# Designing an antibody Fv against a DUF3006 domain, one mutation at a time

The target is a DUF3006 domain-containing protein from Eubacteriales, and the binder is an antibody Fv, a paired VH and VL. Structures and outcomes alike are computed, not measured: a predicted change in binding reflects how a structure prediction model scores each variant's interface.

Target: MIVVVDRFEGKFAVIEFPDRTTKDVPLDNLPSSLKPGDCLLFDDGKYSVAPEETEKRKAIIRDMMKSMWSDK

Starting binder: VH: QVKLVQSGAEVKKPGASVKVSCKASGYTSDIEIAAWVRQAPGQGLEWIGEILLEEGKTNYAQKFQGRATMTADTSTSTVYMELSSLRSEDTAVYYCARLFLGYPIEEVWGQGTTVTVSS VL: DIQMTQSPSSLSASVGDRVTITCQASQDIGLNLNWYQQKPGKAPKLLIYYTDTLQSGVPSRFSGSGSGTDYTFTISSLQPEDIATYYCQQFDRSPHTFGGGTKVEIK

Computed backbone of the complex, before any changes:
């Protein structure tokens, strides 16, 4: 399943699941260099990067906010 | 699950204004866009405009520019749309649709508010 | 404004049939297209966003495809509860225009 990094709290990332529940996951159990909004594949108890899903999600959000986007 | 509840039906005379509200329950902290869409009797869907709730930035279809005003009260999770200088052709059901930019991305619609403009 | 031409305006099909609805945009809108279902007396419901992504809880018999200016919405096996009017909507540019709708009926 695809899950999303919501935010970081100390040595944990708060991960949002498709049912919109969250779970605090130790950074040691996660791929390195994650940012809020990154997608992960959660499969068989393991988290791995999902770069195609991350880019798709970014593109959708960018396009939905297109007329309101500031030049920053 | 987020639910949207809109304010009740309105009957107005030509030249008056109407203000419709749209309150979310089960609010999240995700970035949120609200849109207003209307549907005249027996007709299709017509997009009025949108508001980015956190910043209050608005974007209106040209047809409604100068007559429509959208606002948000983030403390109550409520979005408003006010339409002024009402005409009989503004008779429609007015829907709010709220897009939550979390995961998954979700769009939820209110039940609609019937606005009738008659002399 | 981008015009969204939706075809057909209505159709009638049997339970179990494959149903296909098309939308054509007057300009390139990339993947920025949604599909909605509206039953009589009810608010529209988003089924598919960003051309092919199902919203949560939407049955897998619904699908979307396309890019650029030509988009297709498919119901793989029509069910009685799928009687509705279906709309496409582009969100590439303001105003976020809707197609004219397709009324789907059971024979």
């Amino acid at each position: 399943m695809i899950v999303v990094v919501d935010r970081f709290e100390g040595k944990f990332a708060v991960i949002e699941f498709p049912d919109r529940t969250t779970k605090d996951v130790p950074l040691d159990n996660l791929p390195s260099s994650l940012k809020p909004g990154d997608c992960l594949l959660f499969d068989d108890g393991k988290y791995s990067v999902a770069p195609e899903e991350t880019e798709k999600r970014k593109a959708i959000i960018r396009d939905m906010m297109k007329s309101m986007w500031s030049d920053k | 699950q987020v639910k949207l509840v809109q304010s009740g039906a309105e009957v107005k005379k030509p030249g008056a204004s109407v203000k419709v509200s749209c309150k979310a329950s089960g609010y999240t902290s995700d970035i949120e866009i609200a849109a207003w869409v209307r549907q005249a009797p027996g007709q299709g869907l017509e997009w009025i405009g949108e508001i980015l709730l956190e910043e209050g930035k608005t974007n209106y279809a040209q047809k409604f520019q100068g007559r429509a005003t959208m606002t948000a009260d983030t403390s109550t999770s409520t979005v408003y749309m006010e339409l002024s200088s009402l005409r009989s052709e503004d008779t429609a059901v007015y829907y709010c649709a709220r897009l939550f930019l979390g995961y998954p991305i979700e769009e939820v619609w209110g039940q609609g508010t019937t606005v009738t403009v008659s002399s | 404004d981008i015009q969204m031409t939706q075809s057909p305006s209505s159709l009638s099909a049997s339970v179990g049939d494959r149903v296909t609805i098309t939308c054509q945009a007057s300009q390139d809108i990339g993947l920025n297209l949604n599909w909605y279902q509206q039953k009589p007396g009810k608010a529209p419901k988003l089924l598919i966003y960003y051309t092919d992504t199902l919203q949560s809880g939407v049955p897998s018999r619904f699908s979307g495809s396309g890019s650029g200016t030509d988009y297709t919405f498919t119901i793989s096996s029509l069910q009685p509860e799928d009687i509705a009017t279906y709309y496409c909507q582009q969100f590439d540019r303001s105003p976020h225009t809707f197609g004219g709708g397709t009324k789907v009926e059971i024979k």

Binder residues carry the prefix H: or L: for their chain, and residues without a prefix belong to the target. Numbering runs sequentially along each chain.

## The site

The binder sits on two kinds of surface. One is helical, with K56, R57, I60, I61, D63, M64, M65, K66, S67, M68 and W69. It is rich in methionine and isoleucine, with charges around them. The other is built from strands, with I2, V3, V4, E16, F17 and R20, plus P18 in a loop.

In the starting model, the heavy chain covers much of both. H:I33, H:L52, H:L99, H:L101 and H:I105 pack on the helical side, while H:Y103 and H:P104 reach the strand side, where H:E106 forms a salt bridge with R20. The light chain covers K56, I60, D63, M64 and K66 through L:Y50, L:T53, L:F91, L:D92 and their neighbors.

## Design 1: H:F100->N, H:L101->K, H:Y103->H

These three mutations sit together in CDR-H3. H:F100 has no steady contact with the target, H:L101 packs on I61 and M65, and H:Y103 packs on I2 and V4.

The trio is predicted to be beneficial, and it becomes the best design so far. H:N100 now lies against R20. H:K101 packs on I61, and its backbone hydrogen-bonds to R57. The H:H103 side chain hydrogen-bonds to the backbone of I2 and touches V4, E16, F17 and P18 as well. The broader contact with the strand side may contribute, but the mutations arrive together, so none can take the credit.

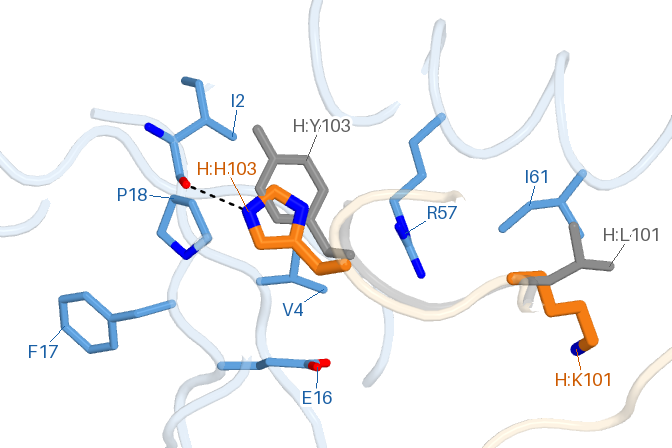
H:Y103->H and H:L101->K near I2, V4, E16, F17, P18, R57 and I61, with old side chains in gray, new ones in orange and target residues in blue. These views use one predicted model apiece and draw its polar contacts as dashes; only those that persist from model to model count as bonds in the text.

## Design 2: H:H103->F

This mutation stands alone. H:H103 hydrogen-bonds to the backbone of I2 and packs on I2, V4, E16, F17 and P18.

The change is expected to hurt, so the best design so far keeps its histidine. H:F103 covers the same residues and adds V3, and its backbone hydrogen-bonds to E16. What disappears is the side-chain bond to I2. That loss may matter, but the contacts alone do not settle why the prediction falls.

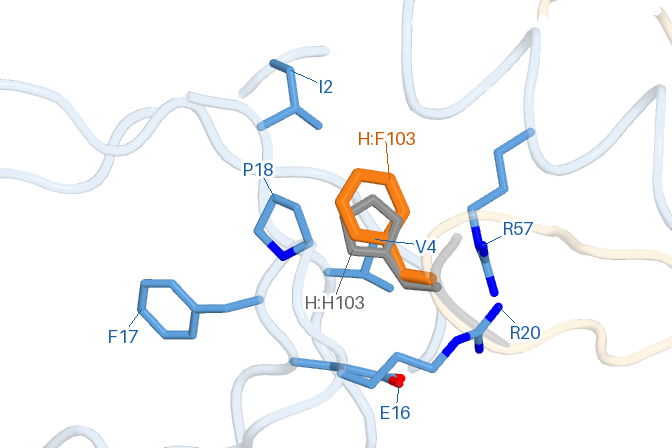
H:H103->F near I2, V4, E16, F17, P18, R20 and R57.

## Design 3: H:H103->F, L:T53->I

The same heavy-chain mutation is now paired with one in CDR-L2, where L:T53 hydrogen-bonds to K56. H:H103 still has the contacts described above.

The pair is predicted to be strongly deleterious, and the best design so far is unchanged. The model does not place either new side chain reliably, so their contacts cannot be read. Isoleucine has no polar side-chain group with which to replace threonine's bond to K56, which may add to the harm.

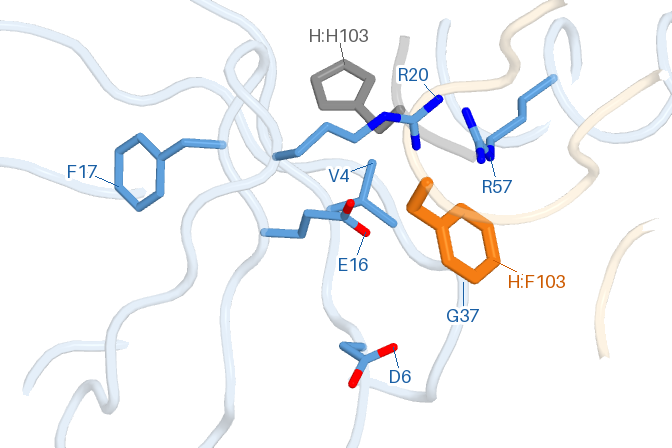
H:H103->F near V4, D6, E16, F17, R20, G37 and R57.

## Design 4: H:K101->L, L:F91->Y

H:K101 packs on I61, and its backbone hydrogen-bonds to R57. L:F91, in CDR-L3, packs on D63 and M64. The first mutation restores the leucine of the starting binder.

Together they are expected to help, and both are carried forward. H:L101 keeps the backbone bond to R57 and now packs on M64 and M65, while L:Y91 rests on M64. Elsewhere, H:K57 loses its bond to the backbone of M68. An uncharged, greasy leucine plausibly suits the methionines better than lysine does, though the share owed to each mutation is unknown.

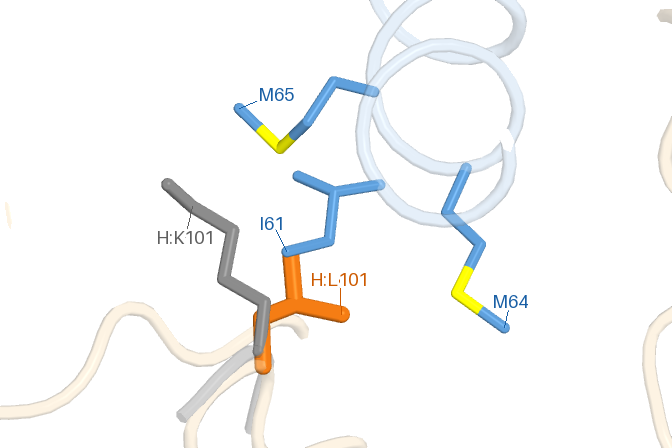
H:K101->L near I61, M64 and M65.

## Design 5: H:H103->F

Phenylalanine returns to position 103, this time with H:L101 and L:Y91 in place. The histidine it replaces again bonds to the backbone of I2 and packs on I2, V4, E16, F17 and P18.

Here the mutation is predicted to be beneficial, and H:F103 joins the best design so far. It packs on I2, V3, V4, E16, F17, P18 and R57, although H:N100 loses a hydrogen bond to R20. A nonpolar ring is a reasonable match for the greasy residues in this group. The same swap looked harmful in Design 2, so its value seems to depend on its surroundings, in a way the contacts do not fully explain.

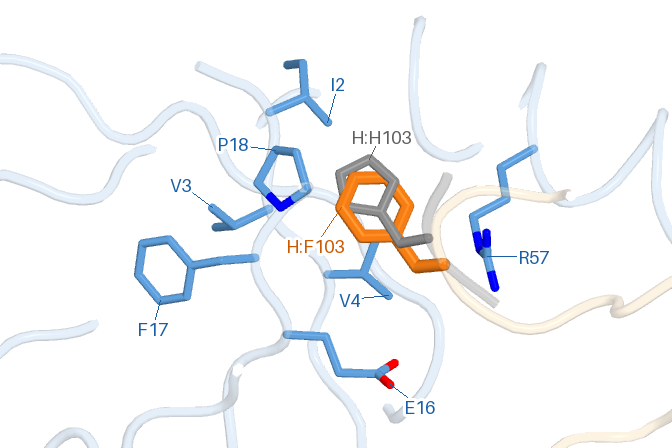
H:H103->F near I2, V3, V4, E16, F17, P18 and R57.

## Design 6: H:K57->R, L:Y50->E, L:R93->Y

H:K57, in CDR-H2, packs on M68, and its side chain hydrogen-bonds to that residue's backbone. L:Y50 packs on I60, and L:R93 makes only slight contact with S67.

This combination is predicted to be strongly deleterious, and none of it is kept. H:R57 moves to W69, L:Y93 finds no steady partner, and L:E50 ends up near D63, where two negative charges should repel. The whole binding pose also shifts, so the harm cannot be pinned to one mutation.

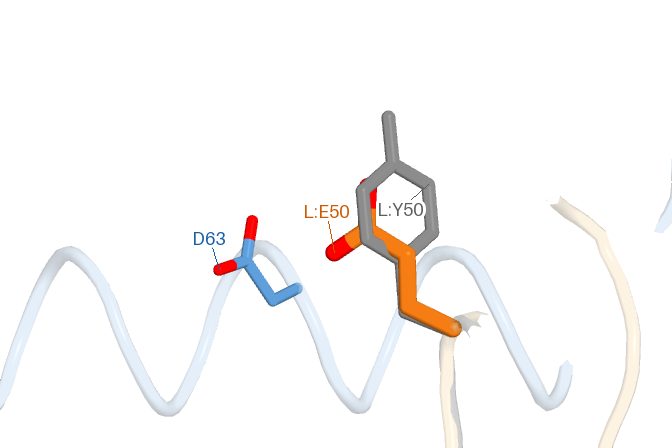
L:Y50->E near D63, with the old binder laid onto the new pose.

## Design 7: L:Y50->R

Now L:Y50 changes alone, from a tyrosine that packs on I60.

The mutation is expected to hurt, and the tyrosine stays. L:R50 still packs on I60, and the backbone of L:D92 gains a hydrogen bond to K66. A charged chain is probably a poorer partner for isoleucine than tyrosine's aromatic ring.

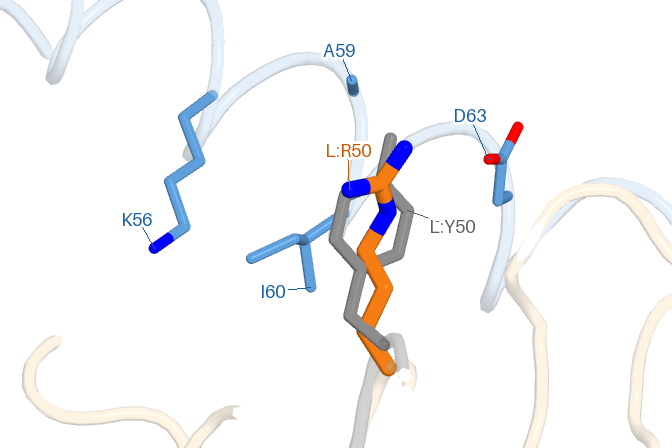
L:Y50->R near K56, A59, I60 and D63.

## Design 8: H:L52->H

H:L52, in CDR-H2, packs on M65.

Histidine here is predicted to be deleterious, so leucine remains. The result is not for want of contacts: H:H52 packs on M65 and M68 and hydrogen-bonds to S67, and H:E55 gains packing on M68. In exchange, H:E50 loses its packing on M68 and L:H96 its hydrogen bond to S67. Histidine's greater polarity may suit this methionine-rich spot less well.

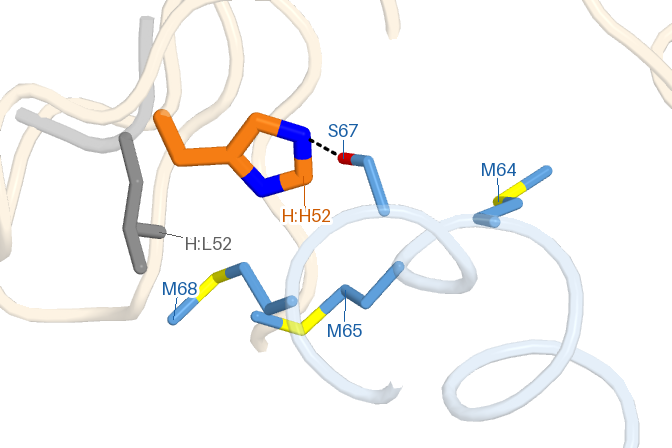
H:L52->H near M64, M65, S67 and M68.

## Design 9: H:L52->Q, H:T58->S, L:Y91->R

H:L52 packs on M65, H:T58 grazes M68, and L:Y91 packs on D63 and M64.

As a group, these mutations are expected to hurt, and the best design so far stands. H:Q52 makes only light contact with M65 and M68, and H:S58 is as marginal as the threonine was. L:R91 gives up its packing for a side-chain hydrogen bond to the backbone of M64. L:Y50 gains a bond to D63, but H:I105 no longer packs on M64. Reduced nonpolar contact is a likely factor, with no way to divide the blame.

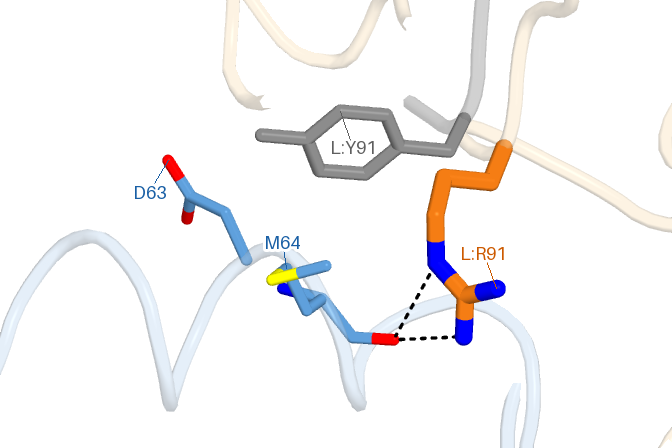
L:Y91->R near D63 and M64.

## Design 10: H:L101->N, L:T53->Q

H:L101 packs on M64 and M65 and bonds to R57 through its backbone. L:T53 hydrogen-bonds to K56.

The pair is predicted to be strongly deleterious and is dropped. H:N101 has only faint contact with R57, I61 and M64, and L:Q53 is similarly loose against K56 and I60. H:F103 also loses its contact with R57. Asparagine is smaller and more polar than leucine, so it probably fills this greasy spot poorly, but the glutamine may contribute too.

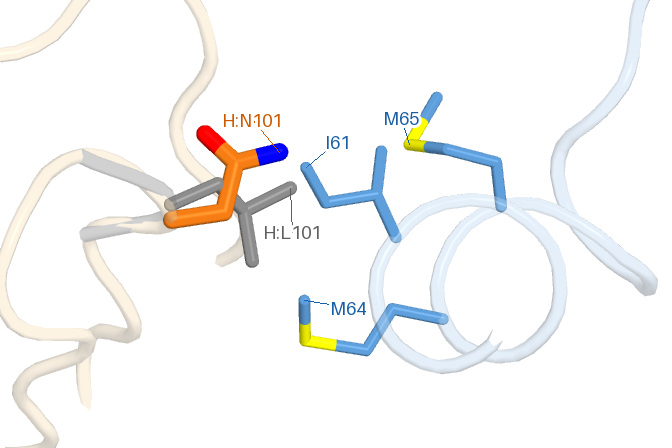
H:L101->N near I61, M64 and M65.

## Design 11: H:E50->Q

H:E50, in CDR-H2, packs on M68.

This mutation is predicted to be neutral, and the best design so far keeps its glutamate. H:Q50 still packs on M68 and adds hydrogen bonds to S67, including one to its backbone. Those extra bonds bring no expected gain. The glutamate's charge seems to matter little beside these two uncharged residues.

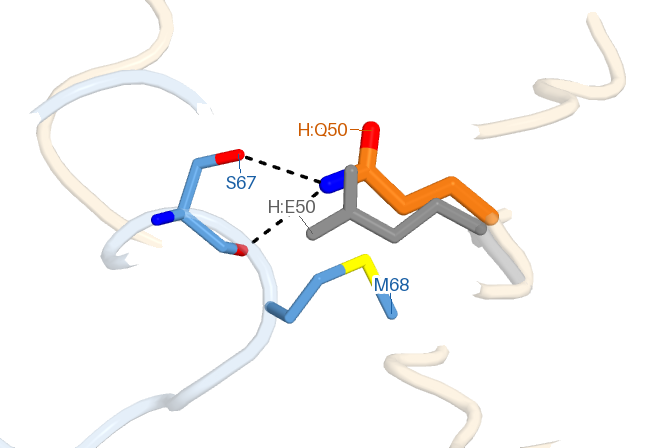
H:E50->Q near S67 and M68.

## Design 12: H:N100->F, L:Y91->F, L:H96->K

H:N100 has slight contact with R20, L:Y91 packs on D63 and M64, and L:H96 hydrogen-bonds to S67.

Together the three are expected to hurt, and none is adopted. H:F100 finds no steady contact, L:F91 packs just as the tyrosine did, and L:K96 has only loose contact with M64 and S67. H:E50 gains a bond to S67, while the backbone of H:L101 loses its bond to R57. The lost hydrogen bonds may contribute, but no single mutation can be singled out.

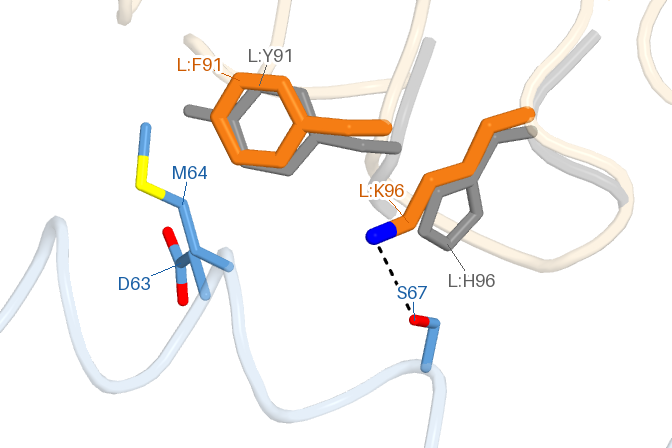
L:Y91->F and L:H96->K near D63, M64 and S67.

## Design 13: H:T58->I

H:T58 only grazes M68.

Isoleucine is predicted to be deleterious here, so threonine stays. H:I58 has no steady contact, though H:N59 gains a side-chain bond to the backbone of M68. Other contacts vanish: H:I33 on M65, L:Y91 on D63, and the salt bridge between L:D92 and K66. Those losses fit the prediction, but the contacts do not show how this mutation causes them.

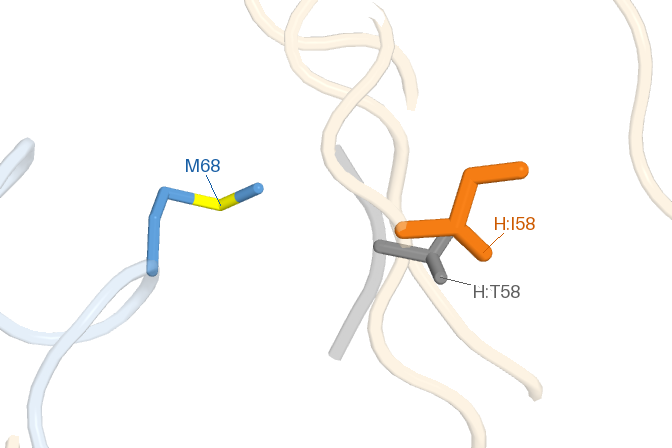
H:T58->I near M68.

## Design 14: H:E50->P, H:L52->D, L:Y91->I

H:E50 packs on M68, H:L52 on M65, and L:Y91 on D63 and M64.

This set is predicted to be strongly deleterious and goes no further. H:P50 packs on M68 and W69, H:D52 shifts to W69, and L:I91 keeps M64 but not D63. H:L101 loses both its backbone bond to R57 and its packing on M64. A charged aspartate is a doubtful replacement for leucine near methionines, though the other two mutations may also do harm.

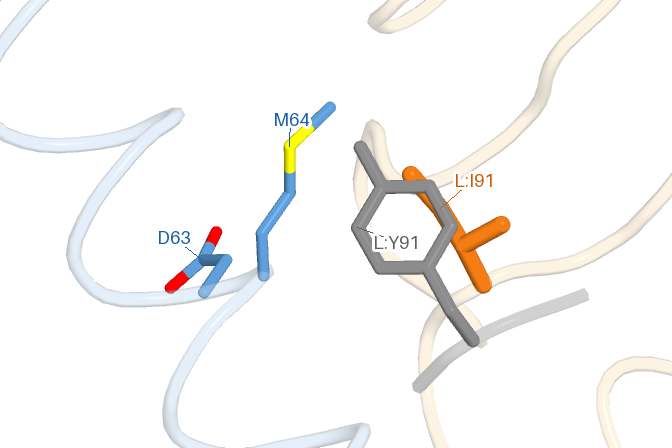
L:Y91->I near D63 and M64.

## Design 15: H:P104->T

H:P104, in CDR-H3, packs on P18 and R20, and its backbone hydrogen-bonds to R20.

The mutation is expected to hurt badly, and proline is retained. H:T104 instead hydrogen-bonds to E16 through both backbone and side chain, and H:F103 loses its packing on F17 and R57. New polar bonds apparently do not make up for the lost nonpolar packing.

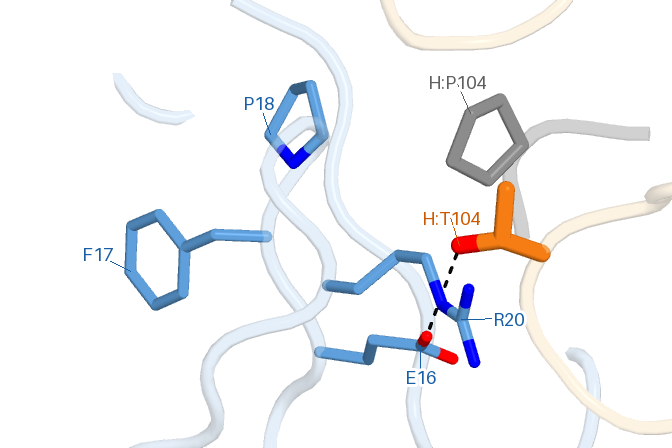
H:P104->T near E16, F17, P18 and R20.

## The overall best

The overall best is the binder from Design 5, predicted to be a large improvement on the start. It differs at three positions: H:F100->N, H:Y103->F and L:F91->Y. H:L101 is back to its original leucine.

Final binder: VH: QVKLVQSGAEVKKPGASVKVSCKASGYTSDIEIAAWVRQAPGQGLEWIGEILLEEGKTNYAQKFQGRATMTADTSTSTVYMELSSLRSEDTAVYYCARLNLGFPIEEVWGQGTTVTVSS VL: DIQMTQSPSSLSASVGDRVTITCQASQDIGLNLNWYQQKPGKAPKLLIYYTDTLQSGVPSRFSGSGSGTDYTFTISSLQPEDIATYYCQQYDRSPHTFGGGTKVEIK

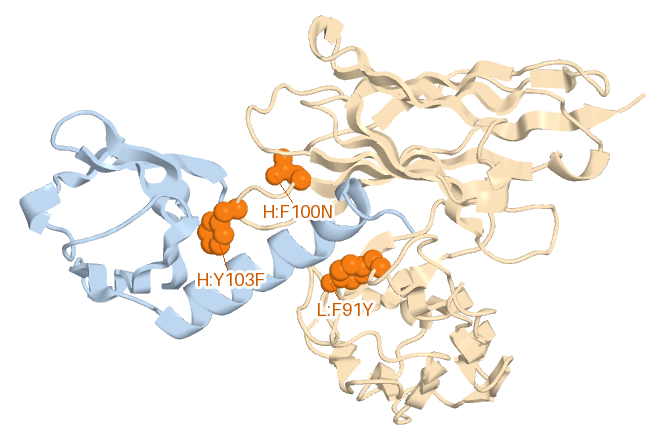
The whole final complex, with the target in pale blue, the binder in pale orange and the side chains that differ from the start as orange spheres.

## What this target wants from a binder

The predictions favor nonpolar side chains over the methionine-rich helical face. H:L52 packs on M65, and histidine alone in its place is predicted to hurt. H:L101 packs on M64 and M65; lysine was part of a helpful trio, but returning to leucine came with a further gain, and asparagine appeared in a badly scoring pair.

On the strand side, they favor H:P104 against P18 and R20, with threonine a clear step down. Beside it, H:F103 spans I2 through V4, E16 to P18, and R57, but its benefit depends on the rest of the binder.

On the light chain, tyrosine at L:50 suits I60 better than arginine does. Tyrosine at L:91 is part of the best design, and the groups replacing it with arginine, isoleucine or phenylalanine all score worse, without isolating its role. L:T53, which hydrogen-bonds to K56, is also best left alone: both pairs that change it fare badly.

Charges appear useful where they meet their opposites, as H:E106 does with R20 and L:D92 with K66. Avoid placing acids near D63 or polar groups among the methionines, and do not count on added hydrogen bonds to repay lost packing. H:E50 tolerates glutamine, while H:T58 is predicted to matter despite its slight contact.